# Nanobody design against an Enterobacteriaceae tail fiber assembly protein

Target, a tail fiber assembly protein from Enterobacteriaceae: MKYYFLDGAFYIDGLNNHIPDNAIEISSDEYHRLFDGQANGKIISAGNDGHPVLQEPIGLTREEEVARGEQKKQSLIDSAMQSISVLQMKLLAGRMLTDAETTRLNAVLDYIDAVQVIDTSTAPDINWPDFPVV

Starting nanobody, numbered sequentially along the chain: QVQLQESGGGLVQAGGSLRLSCAASGRTDGIRLMAWFRQTPGKEREFVAAIYMRVGFTLYADSVKGRLTISRGNAKNTVSLQMNVLKPDDTAVYYCAALSKDQSGNYGYWGQGTQVTVSS

The predicted pose of the binder on its target:
């Protein structure tokens, strides 16, 4: 069987109804080698000369993974601080919190403390604590 | 029990600077927030600045924003109040306060205060 490649698509003479005129003929050995690579998690793309090549999947660098972890850390802290903003205003005004408000304030501050000390250099394997439901 | 000790008050000319310090001692591992308040005779105590001791988030009264800076000190469980461009209206007794996890609902620990006097 004859095999052809154009722009990420494969064609087989005798199986496909139409093969583009500018498709590149590839050997049976190269066809099977490319699909063995794909089965092992690589991607098939067009090279600079139009021939098919195997590439590693696009993923985040380690630096990008750590930066995403830091961004999530800050987002969790900011959201938690916002969730107690009314309690902060009461404290600044010198007003008493209720027992329920005090319980919630302490739970949220404990959560913020736990998030703050998380080591993001272990990204993406980070265990974020759950936000308190009180 | 937590004890708070203020220091750094005194007399200064208008436009001058002072740095106040507050050190917490005793059972300090539950302290969440430390703050500065001030009071002039015949007036209610007013909030000046606060800092969340672990995350470093700061809050300021509008009247002092941009002139006063709260920060954590070099020693554990200390805070400083850097006071710049002082005005006669800043004359007051300055109190350090702490909110601890073992307190219900308000600043439960207070220092004895330090006098700041700004002359014209």
């Amino acid at each position: 069987m004859k095999y052809y490649f154009l722009d990420g698509a494969f064609y087989i003479d005798g199986l496909n109804n139409h093969i583009p005129d500018n498709a590149i003929e590839i050997s049976s050995d190269e066809y099977h080698r490319l699909f063995d690579g794909q089965a092992n998690g690589k991607i098939i793309s067009a090279g600079n000369d139009g021939h098919p090549v195997l590439q590693e999947p696009i993923g985040l660098t380690r630096e990008e993974e750590v930066a995403r972890g830091e961004q999530k850390k800050q987002s969790l802290i900011d959201s938690a601080m916002q969730s107690i903003s009314v309690l902060q205003m009461k404290l600044l005004a010198g007003r008493m919190l209720t027992d329920a408000e005090t319980t919630r304030l302490n739970a949220v501050l404990d959560y913020i403390d736990a998030v703050q000390v998380i080591d993001t250099s272990t990204a993406p394997d980070i265990n974020w604590p759950d936000f308190p439901v009180v | 029990q937590v004890q708070l000790q203020e220091s750094g008050g005194g007399l200064v000319q208008a436009g001058g600077s002072l740095r106040l310090s507050c050190a917490a001692s005793g059972r300090t591992d539950g302290i969440r927030l430390m703050a500065w308040f001030r009071q002039t005779p015949g007036k209610e105590r007013e909030f000046v600045a606060a800092i969340y001791m672990r995350v470093g988030f700061t809050l300021y009264a509008d009247s002092v924003k941009g002139r006063l800076t709260i920060s954590r000190g070099n020693a554990k469980n200390t805070v400083s109040l850097q006071m710049n461009v002082l005005k006669p209206d800043d004359t007051a007794v300055y109190y350090c306060a702490a909110l601890s996890k073992d307190q219900s609902g308000n600043y439960g620990y207070w220092g004895q205060g330090t006098q700041v006097t700004v002359s014209s």

All structures and outcomes here were computed, not measured, and real binding may differ.

## 1. Arg32 to Tyr and Arg54 to Ala

The nanobody's Arg32, in CDR1, formed salt bridges with target Asp110 and Asp113, hydrogen-bonded to Asn106 and the Leu109 backbone, and lay against Leu109. Arg54, in CDR2, paired with target Asp113 and made a backbone hydrogen bond to Gln116.

The mutant ranked lower than the starting design and could not be placed reliably on the target. Removing both positive charges from this acidic patch may have been costly, but the substitutions could not be judged separately.

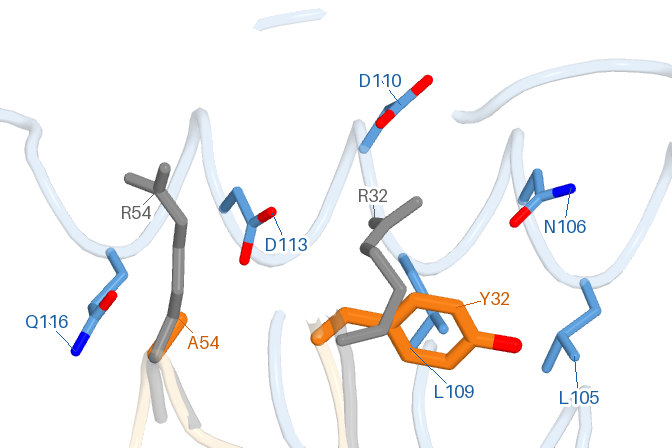
Arg32 to Tyr and Arg54 to Ala, overlaid on the earlier pose near target Asn106, Asp110, Asp113 and Gln116, with old side chains gray, new ones orange and target residues blue. These views use one predicted model apiece and draw its polar contacts as dashes; some don't hold up in repeat predictions, and the text doesn't count them.

## 2. Tyr52 to Arg

Tyr52, in CDR2, rested against target Met81, Gln88 and Leu109 and hydrogen-bonded to Gln88.

Arginine made a far poorer predicted binder, with no trustworthy pose. A flexible, charged side chain was probably a bad substitute for a ring on this largely nonpolar surface.

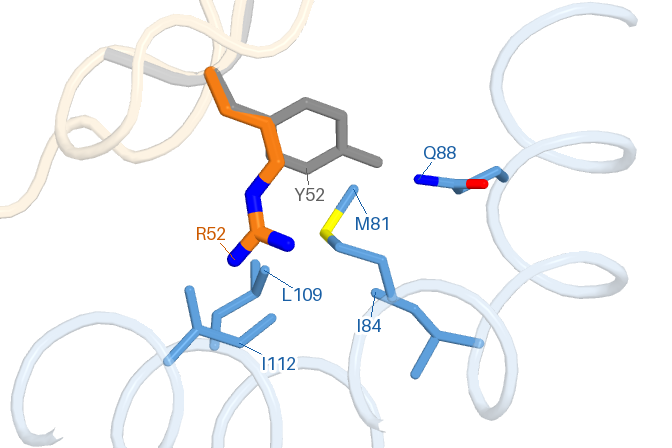
Tyr52 to Arg, overlaid on the earlier pose beside target Met81, Gln88 and Leu109.

## 3. Tyr107 to Phe

Tyr107, in CDR3, lay against target Leu91.

This mutant ranked far higher and became the best design so far. Phe107 touched both Leu91 and Leu92, and the nanobody's framework residue Phe37 also reached Leu92. Dropping the hydroxyl likely let the ring settle against these leucines without burying a polar group.

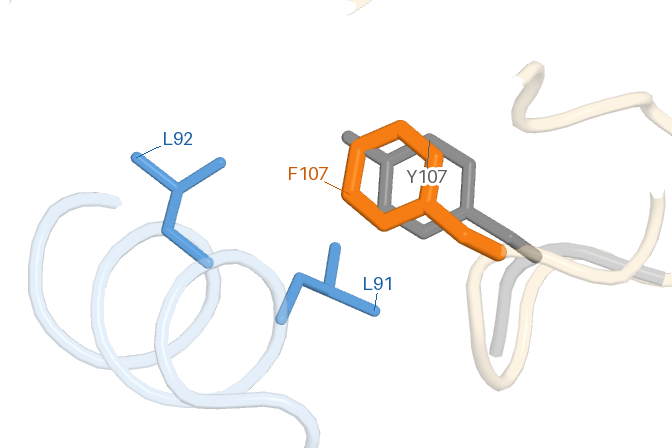
Tyr107 to Phe, with target Leu91 and Leu92.

## 4. Lys101 to Arg

In the best design so far, CDR3 residue Lys101 only grazed target Asn106.

The ranking was essentially unchanged, and lysine stayed. Arg101 formed a salt bridge with target Asp110 and the Gly105 backbone gained a hydrogen bond to target Thr102, while Phe37 lost target Leu92. These changes may have offset one another.

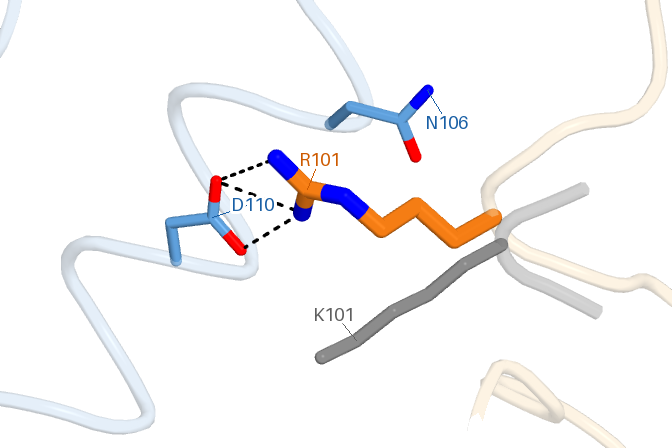
Lys101 to Arg, with target Asn106 and Asp110.

## 5. Leu33 to Phe

Leu33, in CDR1, had no consistent contact with the target.

The mutant was a much poorer predicted binder. Phe33 reached target Leu109, but the nanobody's Tyr52 left Gln88 and hydrogen-bonded to Asp113 instead. Leu59 gained contact with target Gln88, and Phe37 lost Leu92. The larger ring seemed to win its contact by displacing a well-placed neighbor.

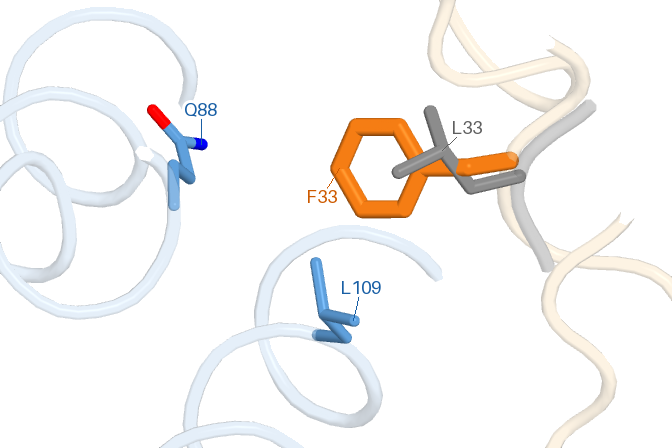
Leu33 to Phe, with target Gln88 and Leu109.

## 6. Lys101 to His and Asn106 to Phe

Both positions belong to CDR3. Lys101 brushed the target's Asn106, while the nanobody's own Asn106 leaned on target Met96.

Together the substitutions ranked far lower. His101 only skimmed target Asn106 and Asp110, and Phe106 still touched Met96. Despite new contacts from Phe57 and Leu59, the Arg32 hydrogen bond to target Asn106 disappeared, as did the packing of Phe37 on Leu92 and Arg54 on Asp113. The binder may have shifted, though neither substitution could be singled out.

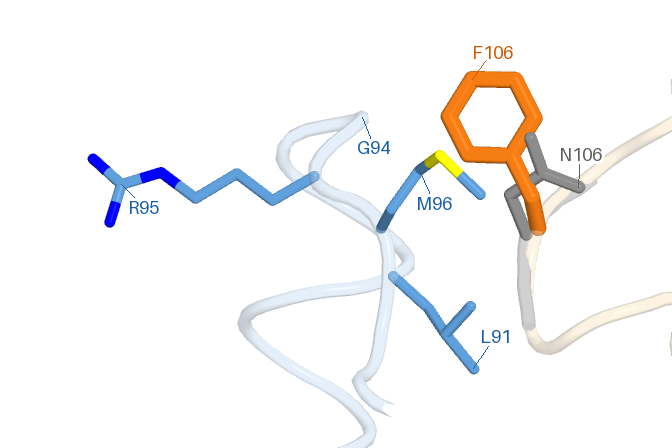
Nanobody Asn106 to Phe, with target Leu91, Gly94, Arg95 and Met96.

## 7. Leu59 to Gln

Leu59, in CDR2, made only light contact with target Gln88 and Leu92.

Glutamine ranked lower. It hydrogen-bonded to Gln88 and rested on Leu92, and Gly105 gained a backbone bond to target Thr102, but Phe37 lost Leu92. The new bonds perhaps did not repay the cost of placing a polar amide beside a hydrophobic patch.

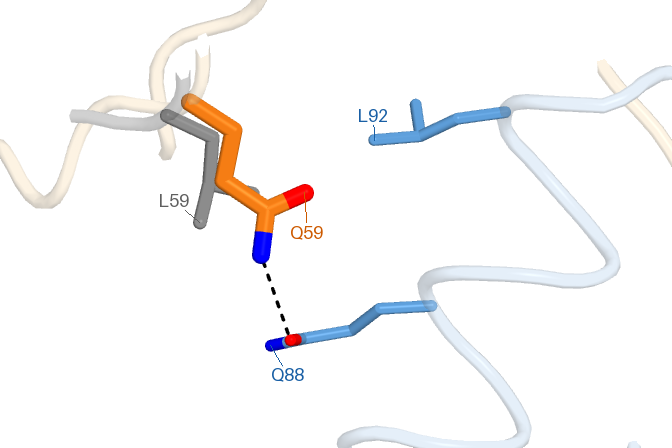
Leu59 to Gln, with target Gln88 and Leu92.

## 8. Gln103 to Lys

Gln103, in CDR3, made no lasting contact with the target.

The mutant ranked about level with the best design so far and was not kept. Lys103 also stayed clear of the target, which probably explains why its charge mattered little.

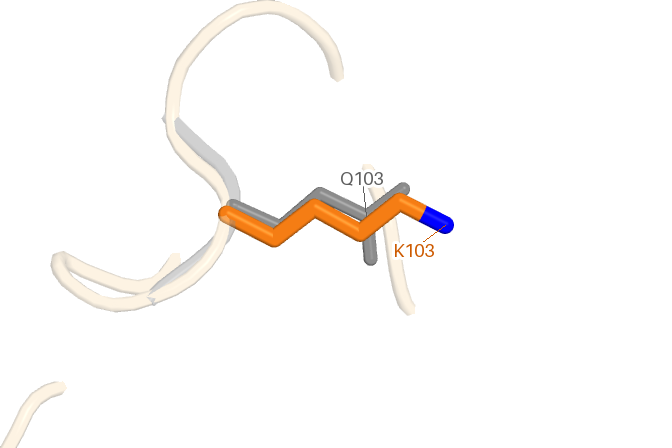
Gln103 to Lys, with no target residue close enough to draw.

## 9. Arg32 to Asp and Phe57 to Gly

Arg32 paired with target Asp110 and Asp113, hydrogen-bonded to Asn106 and touched Leu109. Phe57, in CDR2, covered target Met81.

The result was a far poorer predicted binder whose position on the target was uncertain. Asp32 would be expected to repel the nearby aspartates, and glycine left no side chain to cover Met81. Either or both could have been responsible.

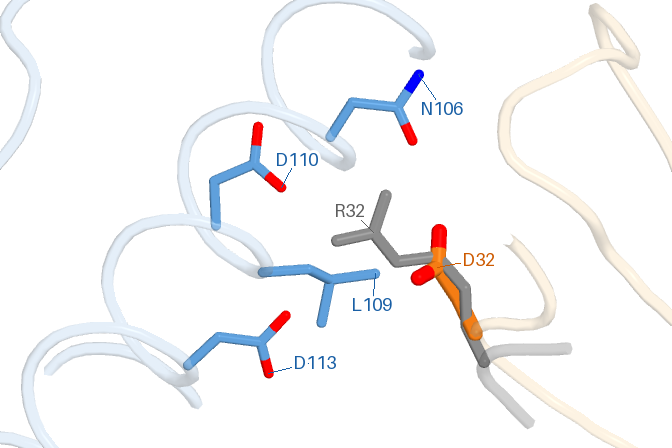
Arg32 to Asp, overlaid on the earlier pose near target Asn106, Leu109, Asp110 and Asp113.

## 10. Leu59 to Gln and Lys101 to Tyr

Leu59 sat loosely by target Gln88 and Leu92, and Lys101 made glancing contact with target Asn106.

The pair ranked lower. Gln59 lay against Gln88 and hydrogen-bonded to it, while Tyr101 remained marginal. Polar contacts appeared elsewhere, including a salt bridge from Arg54 to target Asp113, but the nanobody's Leu99 lost target Leu91. Since Gln59 alone had also ranked lower, it may have been enough to explain the result.

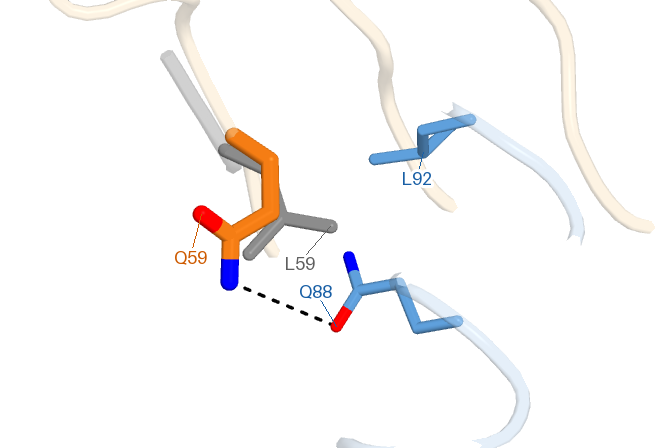
Leu59 to Gln, with target Gln88 and Leu92.

## 11. Gly105 to Trp and Phe107 to Tyr

In CDR3, Gly105 made a backbone-to-backbone hydrogen bond with target Leu97, and Phe107 lay against target Leu91 and Leu92.

This mutant ranked much lower. Trp105 spread over target Leu91, Thr102, Leu105, Asn106 and Leu109 and hydrogen-bonded to Asn106, but the Leu97 bond was gone. Tyr107 hardly reached Leu91, Phe37 lost Leu92, and Arg32 lost its bond to target Asn106. Restoring tyrosine undid the substitution from mutant 3 and probably contributed, leaving tryptophan's own effect unclear.

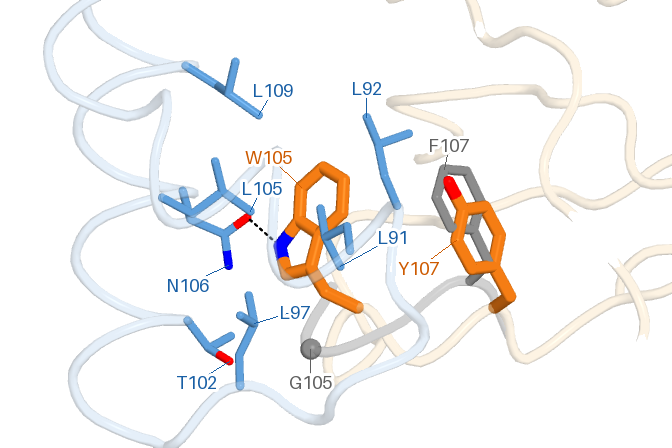
Gly105 to Trp and Phe107 to Tyr, with target Leu91, Leu92, Leu97, Thr102 and Asn106.

## 12. Phe57 to Tyr

The nanobody's Phe57 rested on target Met81.

Tyrosine gave a comparable predicted binder and was not carried forward. It kept Met81, reached Ile77 and Asp78, and hydrogen-bonded to Asp78. The contacts did not explain why this wider footprint brought no benefit.

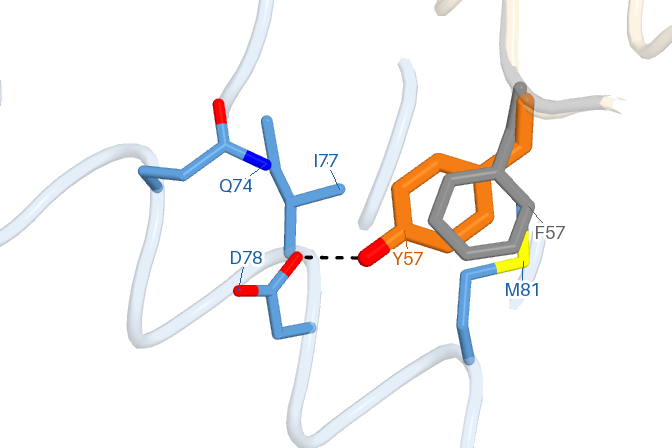
Phe57 to Tyr, with target Ile77, Asp78 and Met81.

## 13. Ser104 to Lys

Ser104, in CDR3, hydrogen-bonded to target Asn106.

The ranking stayed about the same, so serine was retained. Lys104 only brushed target Met96, Asp99 and Thr102. Its neighbors Gly105 and Asn106 gained hydrogen bonds to target Thr102 and the Gly94 and Arg95 backbone, while packing on target Leu91, Leu92 and Met96 diminished. The gains and losses may have balanced.

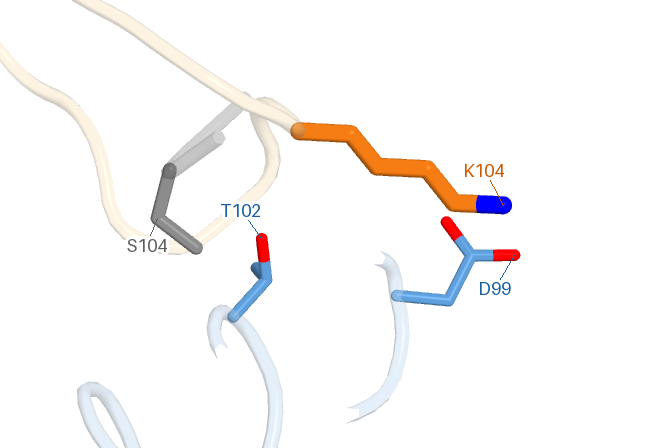
Ser104 to Lys near target Asp99 and Thr102, with the old binder overlaid on the new pose.

## 14. Arg32 to Tyr and Phe57 to Lys

Arg32 bridged to target Asp110 and Asp113, hydrogen-bonded to Asn106 and touched Leu109, while Phe57 lay on target Met81.

The mutant was a better predicted binder and became the best design so far. Tyr32 lay along target Asn106, Leu109 and Asp110, hydrogen-bonding to Asp110 and the Asn106 backbone. Lys57 kept the Met81 contact. Leu59 settled against target Gln88 as Tyr52 eased off it, and Ser104 and Gly105 bonded to target Thr102.

A ring that both packs and hydrogen-bonds may have made up for the lost salt bridges, though neither substitution was tested alone. Mutant 1 also carried Tyr32, but it lacked Arg54 and differed at positions 57 and 107, so context apparently mattered.

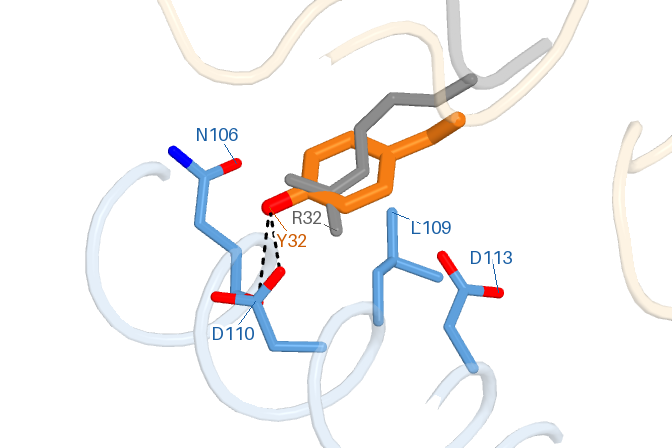
Arg32 to Tyr, with target Asn106, Leu109, Asp110 and Asp113.

## 15. Leu59 to Asp

In the best design so far, Leu59 lay against target Gln88.

Aspartate ranked far lower and was dropped. It scarcely touched target Leu92. Tyr52 regained its packing on Gln88, but Tyr32 lost its packing on target Asn106 and Asp110 and its bond to the Asn106 backbone. As with glutamine, a polar group seemed ill suited beside Leu92, and a charge probably more so.

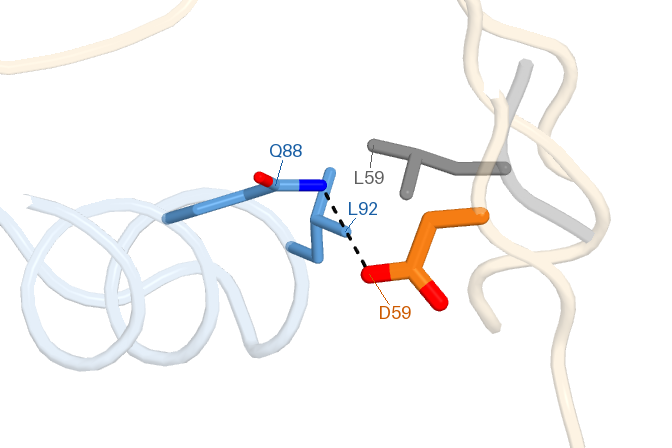
Leu59 to Asp, with target Gln88 and Leu92.

## Final design

The best design overall was mutant 14, which carried Arg32 to Tyr, Phe57 to Lys and Tyr107 to Phe. It was a far better predicted binder than the starting nanobody, with a confidently modelled interface.

Final sequence: QVQLQESGGGLVQAGGSLRLSCAASGRTDGIYLMAWFRQTPGKEREFVAAIYMRVGKTLYADSVKGRLTISRGNAKNTVSLQMNVLKPDDTAVYYCAALSKDQSGNFGYWGQGTQVTVSS

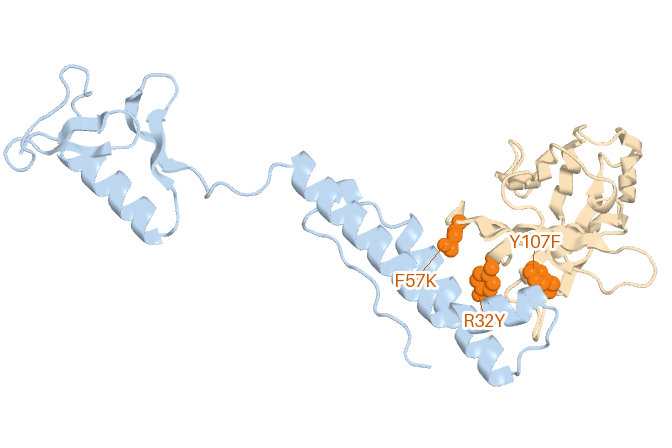
The final complex, with the target pale blue, the nanobody pale orange and side chains that differ from the start as orange spheres.

## What the predictions favored

The clearest preference was for nonpolar side chains around target Leu91 and Leu92, supplied by the nanobody's Phe107, Phe37, Phe47 and Leu99, with Leu59 nearby. Tyr52 suited the surface formed by target Met81, Gln88 and Leu109, while position 57 could cover Met81 with a ring or a long lysine chain.

On the helix bearing target Asn106, Asp110 and Asp113, the predictions favored hydrogen-bond donors and positive charge: Tyr32, alongside Lys57 in the same design, with Arg54 and Lys101 retained. The nanobody's Gly105 and Asn106 held the backbone of the target loop from Gly94 to Leu97 and, like Arg54, were only replaced in combinations that ranked lower. Positions 103 and 104 tolerated lysine.

The predictions argued against a hydroxyl at 107, polar or acidic residues at 59, arginine at 52, a bulky ring at 33 and, less certainly, an acid at 32. Extra contacts alone were a poor guide, especially when they disturbed existing ones.